Engineer: The binder covers a patch of strands and loops where two arginines sit beside a run of hydrophobic side chains. The target is a DUF2147 domain-containing protein from Myxococcia.

Target sequence: MSRRRSVLFALLAGWFILGGLPRAAYALDLPKTDATILGYWQRGEGEAIIQVRRQADGCHGIIVASERRPETVGIEVFRDLRFDEEAGSWHGRAYSIKRKREVPIDIEVPEADSLELTAHILIFKKRVKFKRIPDAQAAGLQLAER

Starting minibinder: QNFSYEFLPENLSDKELVSYSKGIFIDAKEIAGDNPDKKKKLKKVLREFLKGFEKTLSPEDFEEFKKFAKELLQ

Computed backbone of the complex, before any changes:
Amino acid sequence: MSRRRSVLFALLAGWFILGGLPRAAYALDLPKTDATILGYWQRGEGEAIIQVRRQADGCHGIIVASERRPETVGIEVFRDLRFDEEAGSWHGRAYSIKRKREVPIDIEVPEADSLELTAHILIFKKRVKFKRIPDAQAAGLQLAER
Amino acid sequence: QNFSYEFLPENLSDKELVSYSKGIFIDAKEIAGDNPDKKKKLKKVLREFLKGFEKTLSPEDFEEFKKFAKELLQ
Repeated sequence: MSRRRSVLFALLAGWFILGGLPRAAYALDLPKTDATILGYWQRGEGEAIIQVRRQADGCHGIIVASERRPETVGIEVFRDLRFDEEAGSWHGRAYSIKRKREVPIDIEVPEADSLELTAHILIFKKRVKFKRIPDAQAAGLQLAER
Repeated sequence: QNFSYEFLPENLSDKELVSYSKGIFIDAKEIAGDNPDKKKKLKKVLREFLKGFEKTLSPEDFEEFKKFAKELLQ
């Protein structure tokens, strides 16, 4: 019974066993609050590293490295992220690799190195936290992506 | 009713929408577990989906969802 929360977070973690490292020079051109989400994020050690990049009028997140699941590199797991200035947060969709299904999400970056994702599964909310990967570590992983 | 607009992707056929909805309700049931308040809320949402889908889905696809809903409400 309590395992169901753990299973669901594991499934969301499967969505977010992602990470990312190459830092694009773009960040220096856009010093707005809507730029705080850009960069590399990881839920836990050994899990995927997600890179959040600009895309068209918003942002998206792509797996750029994963010790546990290297076959997932290249998958877009944060989709159509748009900044909501009133809420101070991002809205979009997250893709679950295991379930092959998207759900709506909200993302907050309450501090420079902390990202909080809320997934909406009907009336229920599941919160997942990520830590920013420092640029020096991101540069080291950039070669593995290629 | 209103939040179903937010939970359902656009551009799905009726068949795809039923398949997606069944998957999300299964996920939500796992979150609810044995918690009586969450189960009650989930049943309420399922009944709202039944009302909405009865008006918008083809009869064949609605019957499939209705059958799933009966099993889920047990």

How do they meet?

Analyst: All structures and outcomes here are computed, with none measured in an experiment. The binder's second helix faces target Arg99 and Arg101, and its three helices together cover target Ile121, Leu122, Ile123 and Phe124. Each trial edits the reference, meaning the best binder so far.

Engineer: What happens with tyrosine in place of Glu30, glutamate in place of Lys38 and aspartate in place of Leu42?

Analyst: Predicted affinity decreases sharply, and no reliable pose emerges. Originally Glu30 forms a salt bridge with target Arg99, while Lys38 and Leu42 rest against target Phe124. Acids beside that ring are plausibly costly, but the three effects cannot be separated.

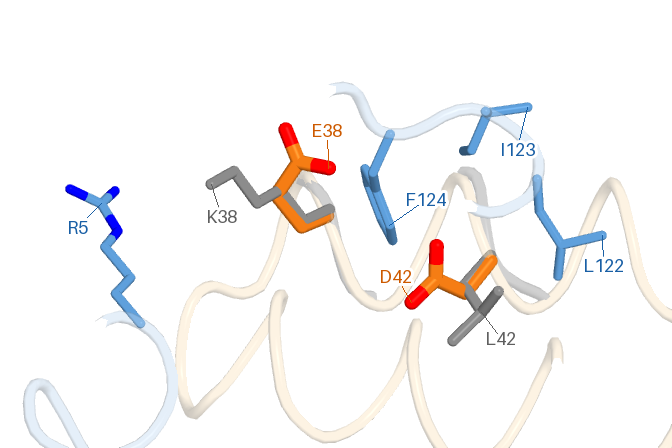
Binder Asp42 and Glu38 overlaid on the reference pose near target Ile123 and Phe124, with old side chains gray, new ones orange and target residues blue. Throughout, dashed lines are the polar contacts of just the one model drawn; a bond that most other predictions lack is treated as absent in the text.

Engineer: And leucine in place of Glu30?

Analyst: Computed binding is essentially unchanged, so the reference stays. Leucine makes no lasting contact, and the pose shifts, with binder Tyr5 replacing Phe7 against target Leu122. The lost salt bridge to target Arg99 appears dispensable.

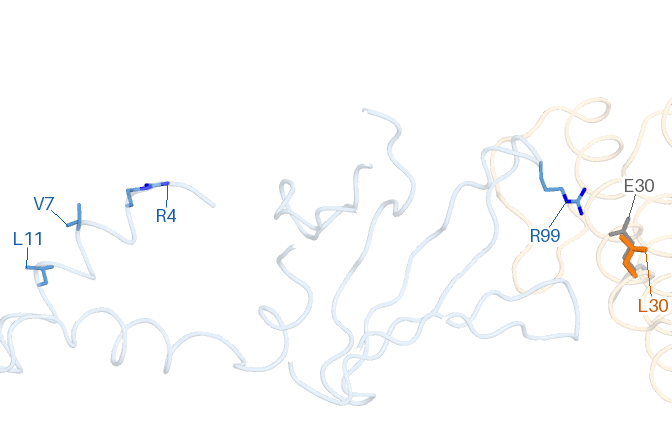
Leucine in place of binder Glu30, with target Leu11 and Arg99.

Engineer: What about glutamine in place of Phe7, serine in place of Gly23 and glutamate in place of Lys38?

Analyst: That ranks far lower. Ser23 adds hydrogen bonds to target Arg101, and Glu38 still meets target Phe124. However, the binder shifts, position 7 trades target Leu122 for Pro104, and binder Tyr20 loses its hydrogen bond to the backbone of target Glu102. Those losses may outweigh the gains.

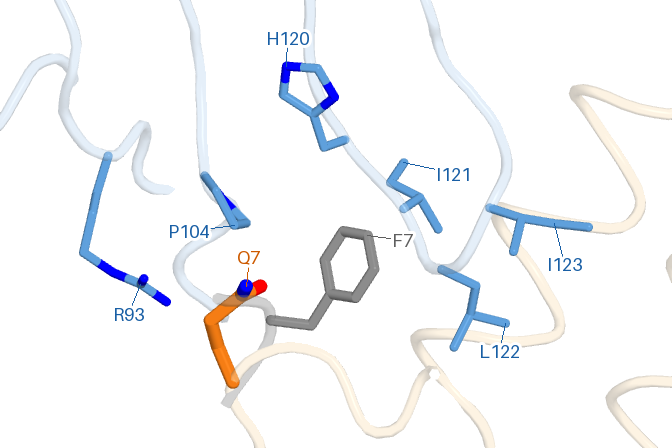
Glutamine in place of binder Phe7, with target Pro104 and Leu122.

Engineer: Tyrosine in place of Gly23?

Analyst: Predicted binding is much weaker, with no dependable pose. Glycine only grazes target Arg101, and there may be too little room for a ring.

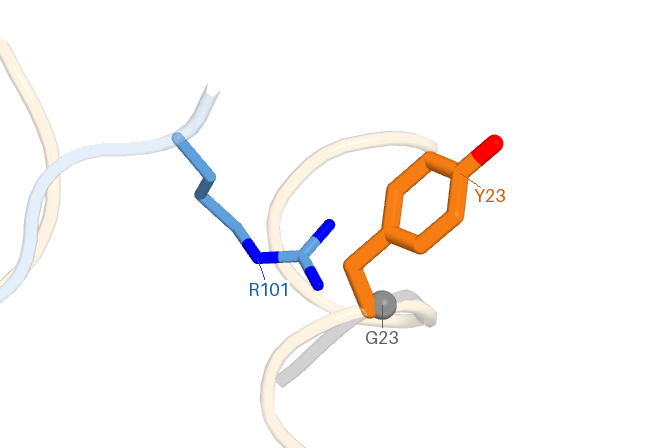
Tyrosine in place of binder Gly23, overlaid on the reference pose beside target Arg101.

Engineer: How about lysine in place of Gly23, glutamate in place of Asp27 and tyrosine in place of Lys38?

Analyst: The modelled interface deteriorates badly, leaving the binder's placement uncertain. In the reference, Asp27 pairs with target Arg99 and Arg101, and Lys38 touches target Phe124. Lysine near those arginines could be repelled, though the other edits may contribute.

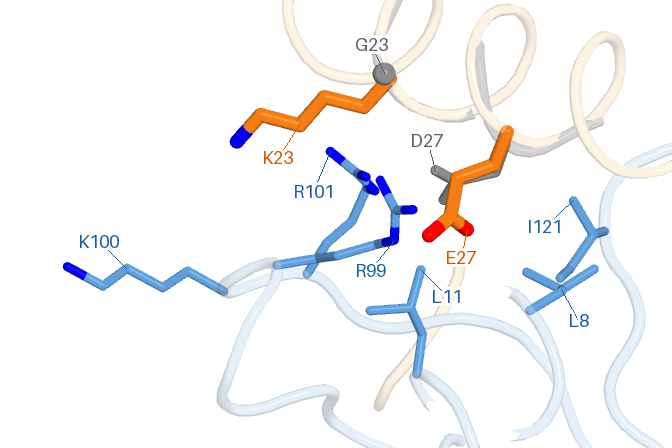
New binder residues Glu27 and Lys23, overlaid on the reference pose near target Arg99 and Arg101.

Engineer: Glutamate in place of Phe7, phenylalanine in place of Ile31 and leucine in place of Phe49?

Analyst: Computed binding goes down steeply, and no pose is trustworthy. Both original phenylalanines contact target Leu122, while Ile31 fits against target Ile121, Phe124 and Lys126. Changing charge and shape together probably disrupts this packing.

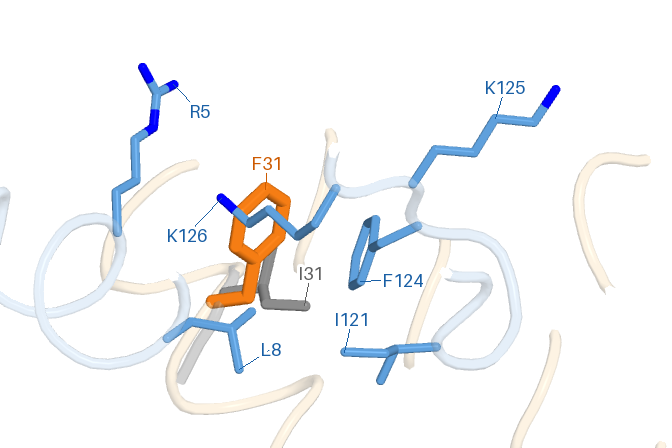
Phenylalanine in place of binder Ile31, overlaid on the reference pose near target Ile121, Phe124 and Lys126.

Engineer: What of isoleucine in place of Ser4, glutamine in place of Phe7 and valine in place of Ala32?

Analyst: It ranks lower. In a shifted pose, Ile4 reaches target Leu122 and Val32 keeps alanine's contact with target Phe124. As in the earlier trial containing Gln7, that residue moves to target Pro104 and binder Tyr20 loses its hydrogen bond, which casts suspicion on removing Phe7.

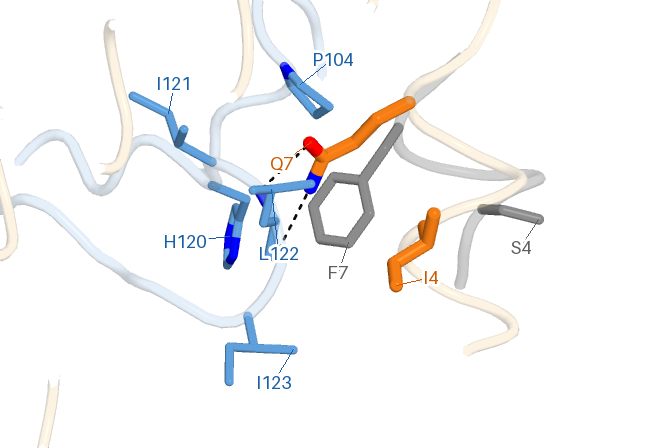
New binder residues Gln7 and Ile4, with target Pro104 and Leu122.

Engineer: And isoleucine in place of Ser4 alone?

Analyst: Predicted affinity increases, and this becomes the reference. The pose shifts, but neither residue steadily touches the target, so the contacts do not explain the gain. A useful edit can evidently be hidden by its companions.

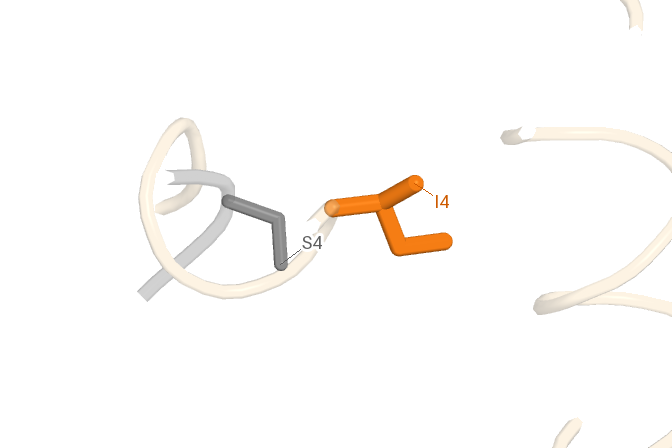
Isoleucine in place of binder Ser4, with no target residue near enough to draw.

Engineer: What about serine in place of Gly23, leucine in place of Ile24 and glutamine in place of Lys38?

Analyst: The modelled interface improves, and all three join Ile4 in the reference. Ser23 lies against both target arginines and hydrogen-bonds to Arg101, including through backbone. Leu24 and Gln38 retain contacts with target Leu122 and Phe124, respectively. Binder Ile26 now reaches target Arg99, and binder Asp27 reaches target Ile121. Serine seems to supply a polar partner with little bulk, but this trial cannot apportion credit.

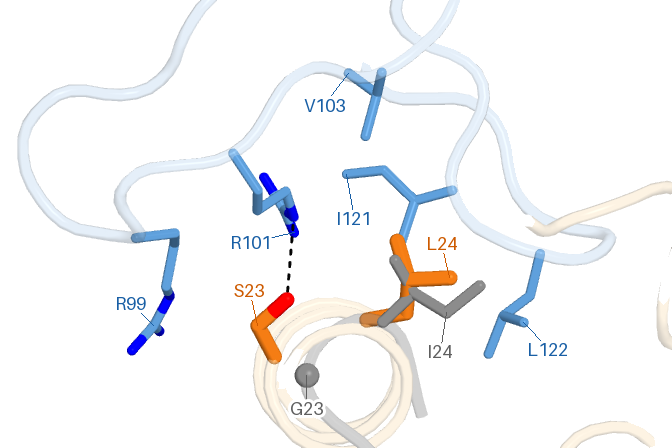
New binder residues Leu24 and Ser23, with target Arg99, Arg101 and Leu122.

Engineer: Isoleucine in place of Leu24, reversing that edit?

Analyst: Predicted binding is weaker, so leucine stays. Isoleucine touches target Arg101 and Ile121 as well as Leu122, yet binder Ser23 loses contact with target Arg99. Leucine, which branches farther from the backbone, may suit this helix better despite having fewer partners.

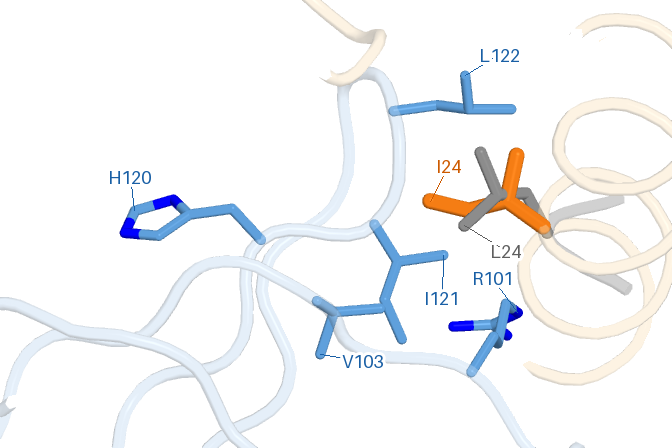
Isoleucine in place of binder Leu24, with target Arg101, Ile121 and Leu122.

Engineer: Glutamate in place of both Ser23 and Asp27, with leucine in place of Phe49?

Analyst: Predicted affinity decreases greatly. Glu23 gains a salt bridge to target Arg99 and Glu27 adds one to target Lys126, but serine's hydrogen bonds vanish and position 49 lets go of target Leu122. Extra charge pairs apparently cannot compensate.

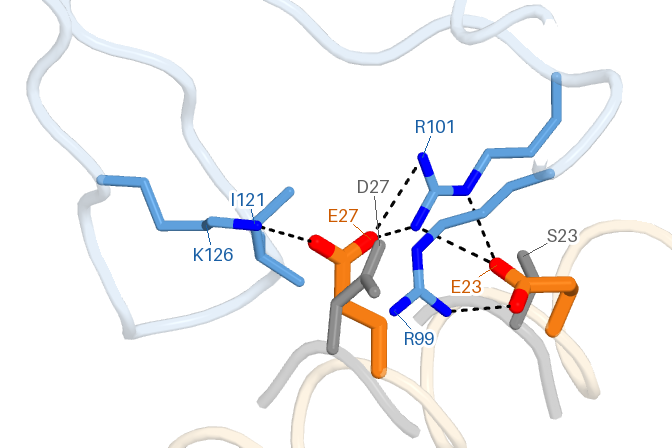
New binder residues Glu27 and Glu23, with target Arg99, Arg101 and Lys126.

Engineer: How do tryptophan in place of Tyr20, glutamate in place of Asp27 and phenylalanine in place of Leu42 fare?

Analyst: The design ranks much lower. All three keep their predecessors' contacts, and Glu27 again reaches target Lys126. But the pose shifts: binder Phe7 leaves target Leu122 and Ile123 for Pro104, and binder Ser23 leaves target Arg99. The larger side chains may push the binder out of register.

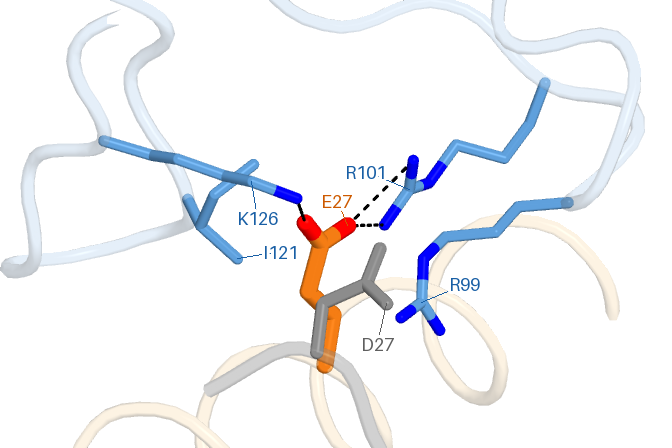
Glutamate in place of binder Asp27, with target Arg99, Arg101 and Lys126.

Engineer: Glutamate in place of Ser23 by itself?

Analyst: Computed binding goes down sharply. Glutamate pairs with target Arg99 and still leans on Arg101, but lacks serine's hydrogen bonds to the latter. Small size and hydrogen-bond geometry seem to matter more here than complementary charge.

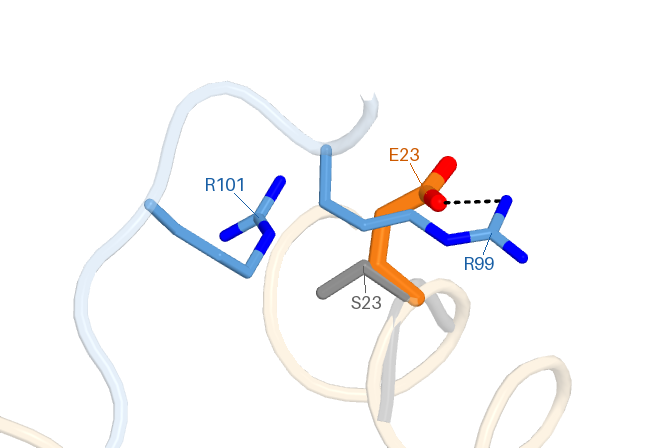
Glutamate in place of binder Ser23, with target Arg99 and Arg101.

Engineer: And lysine in place of Ser23?

Analyst: The modelled interface deteriorates severely. Lysine merely brushes target Arg101, and the hydrogen bonds disappear. Binder Ala28 gains target Leu122, but binder Phe7, Ile26 and Asp27 lose target Ile123, Arg99 and Ile121, respectively. A long, positive side chain probably fits poorly beside arginines.

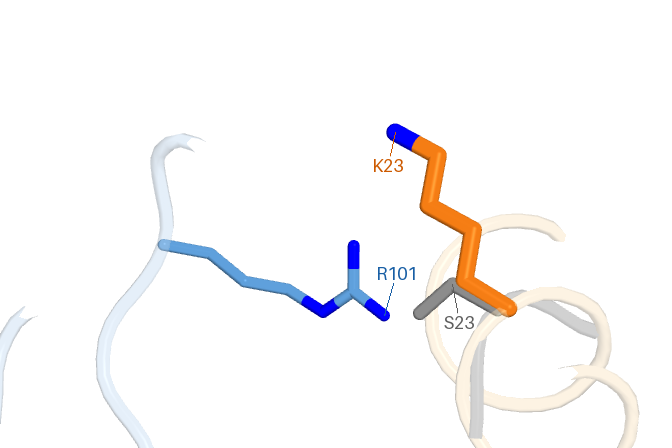
Lysine in place of binder Ser23 near target Arg101, with the old binder overlaid on the new pose.

Engineer: Glycine in place of Phe25, glutamate in place of Asp27 and arginine in place of Gln38?

Analyst: Predicted binding is far weaker, without a credible pose. In the reference, these positions meet the target's Leu122, arginine pair and Phe124, respectively. Glycine removes a ring and may loosen the helix, though its effect is not isolated.

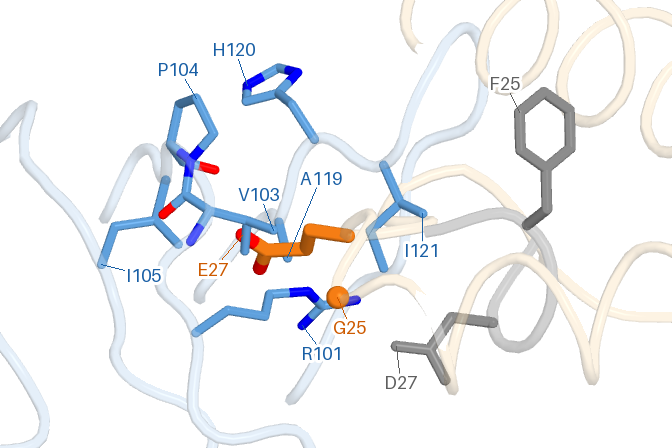
New binder residues Glu27 and Gly25, overlaid on the reference pose near target Arg101 and Ile121.

Engineer: What does threonine in place of Ile26 do?

Analyst: Predicted affinity decreases. Threonine scarcely reaches target Arg99, and binder Ser23 stops packing against both arginines, although binder Leu24 gains contact with target Arg101. Isoleucine may better support the nonpolar stretch of Arg99's side chain.

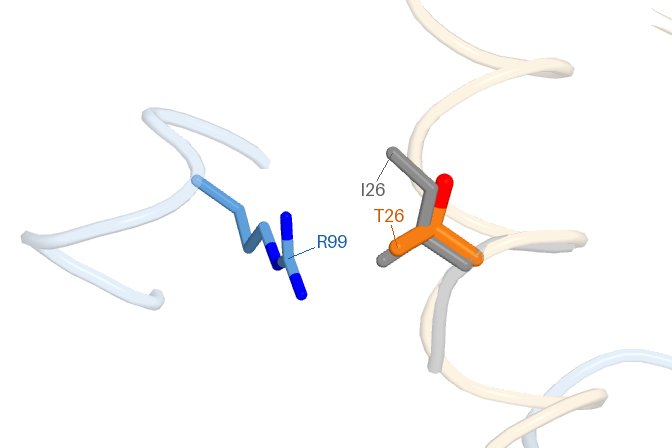
Threonine in place of binder Ile26, with target Arg99.

Engineer: Which design is best overall?

Analyst: The one with isoleucine in place of Ser4, serine in place of Gly23, leucine in place of Ile24 and glutamine in place of Lys38. It ranks higher than the start, and its interface is predicted with confidence.

Final sequence: QNFIYEFLPENLSDKELVSYSKSLFIDAKEIAGDNPDQKKKLKKVLREFLKGFEKTLSPEDFEEFKKFAKELLQ

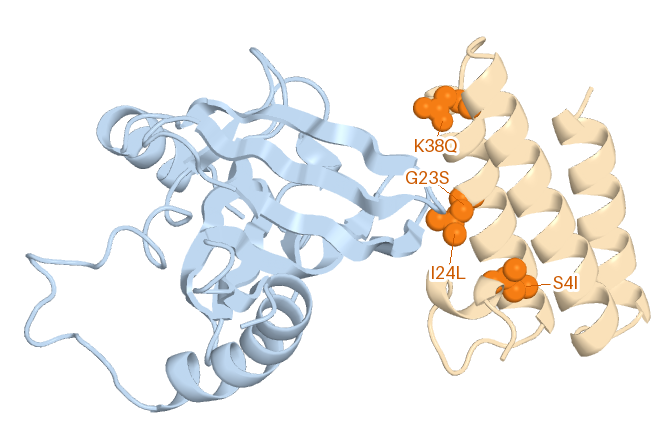
The final complex, with the target pale blue, the binder pale orange and side chains that differ from the start as orange spheres.

Engineer: So what does this target want from a binder?

Analyst: The predictions favor largely hydrophobic cover for its hydrophobic run: binder Phe7, Leu24, Phe25 and Phe49 around target Leu122, binder Val45 on target Ile123, and binder Ala28, Ile31, Ala32 and Leu42 around target Phe124. Among these, only Leu24 has support from a single edit. Binder Ile4 helps without steady contact, while Gln38's own contribution is unknown.

Beside the target arginines, they favor small, hydrogen-bonding Ser23 and nonpolar Ile26, with Asp27 providing salt bridges and Tyr20 bonding to the target backbone. Glu30 looks replaceable. They disfavor tyrosine, glutamate or lysine at binder position 23 and threonine at 26. Polar replacements for Phe7 and glutamate at 27 also look risky, though that evidence comes only from combined edits.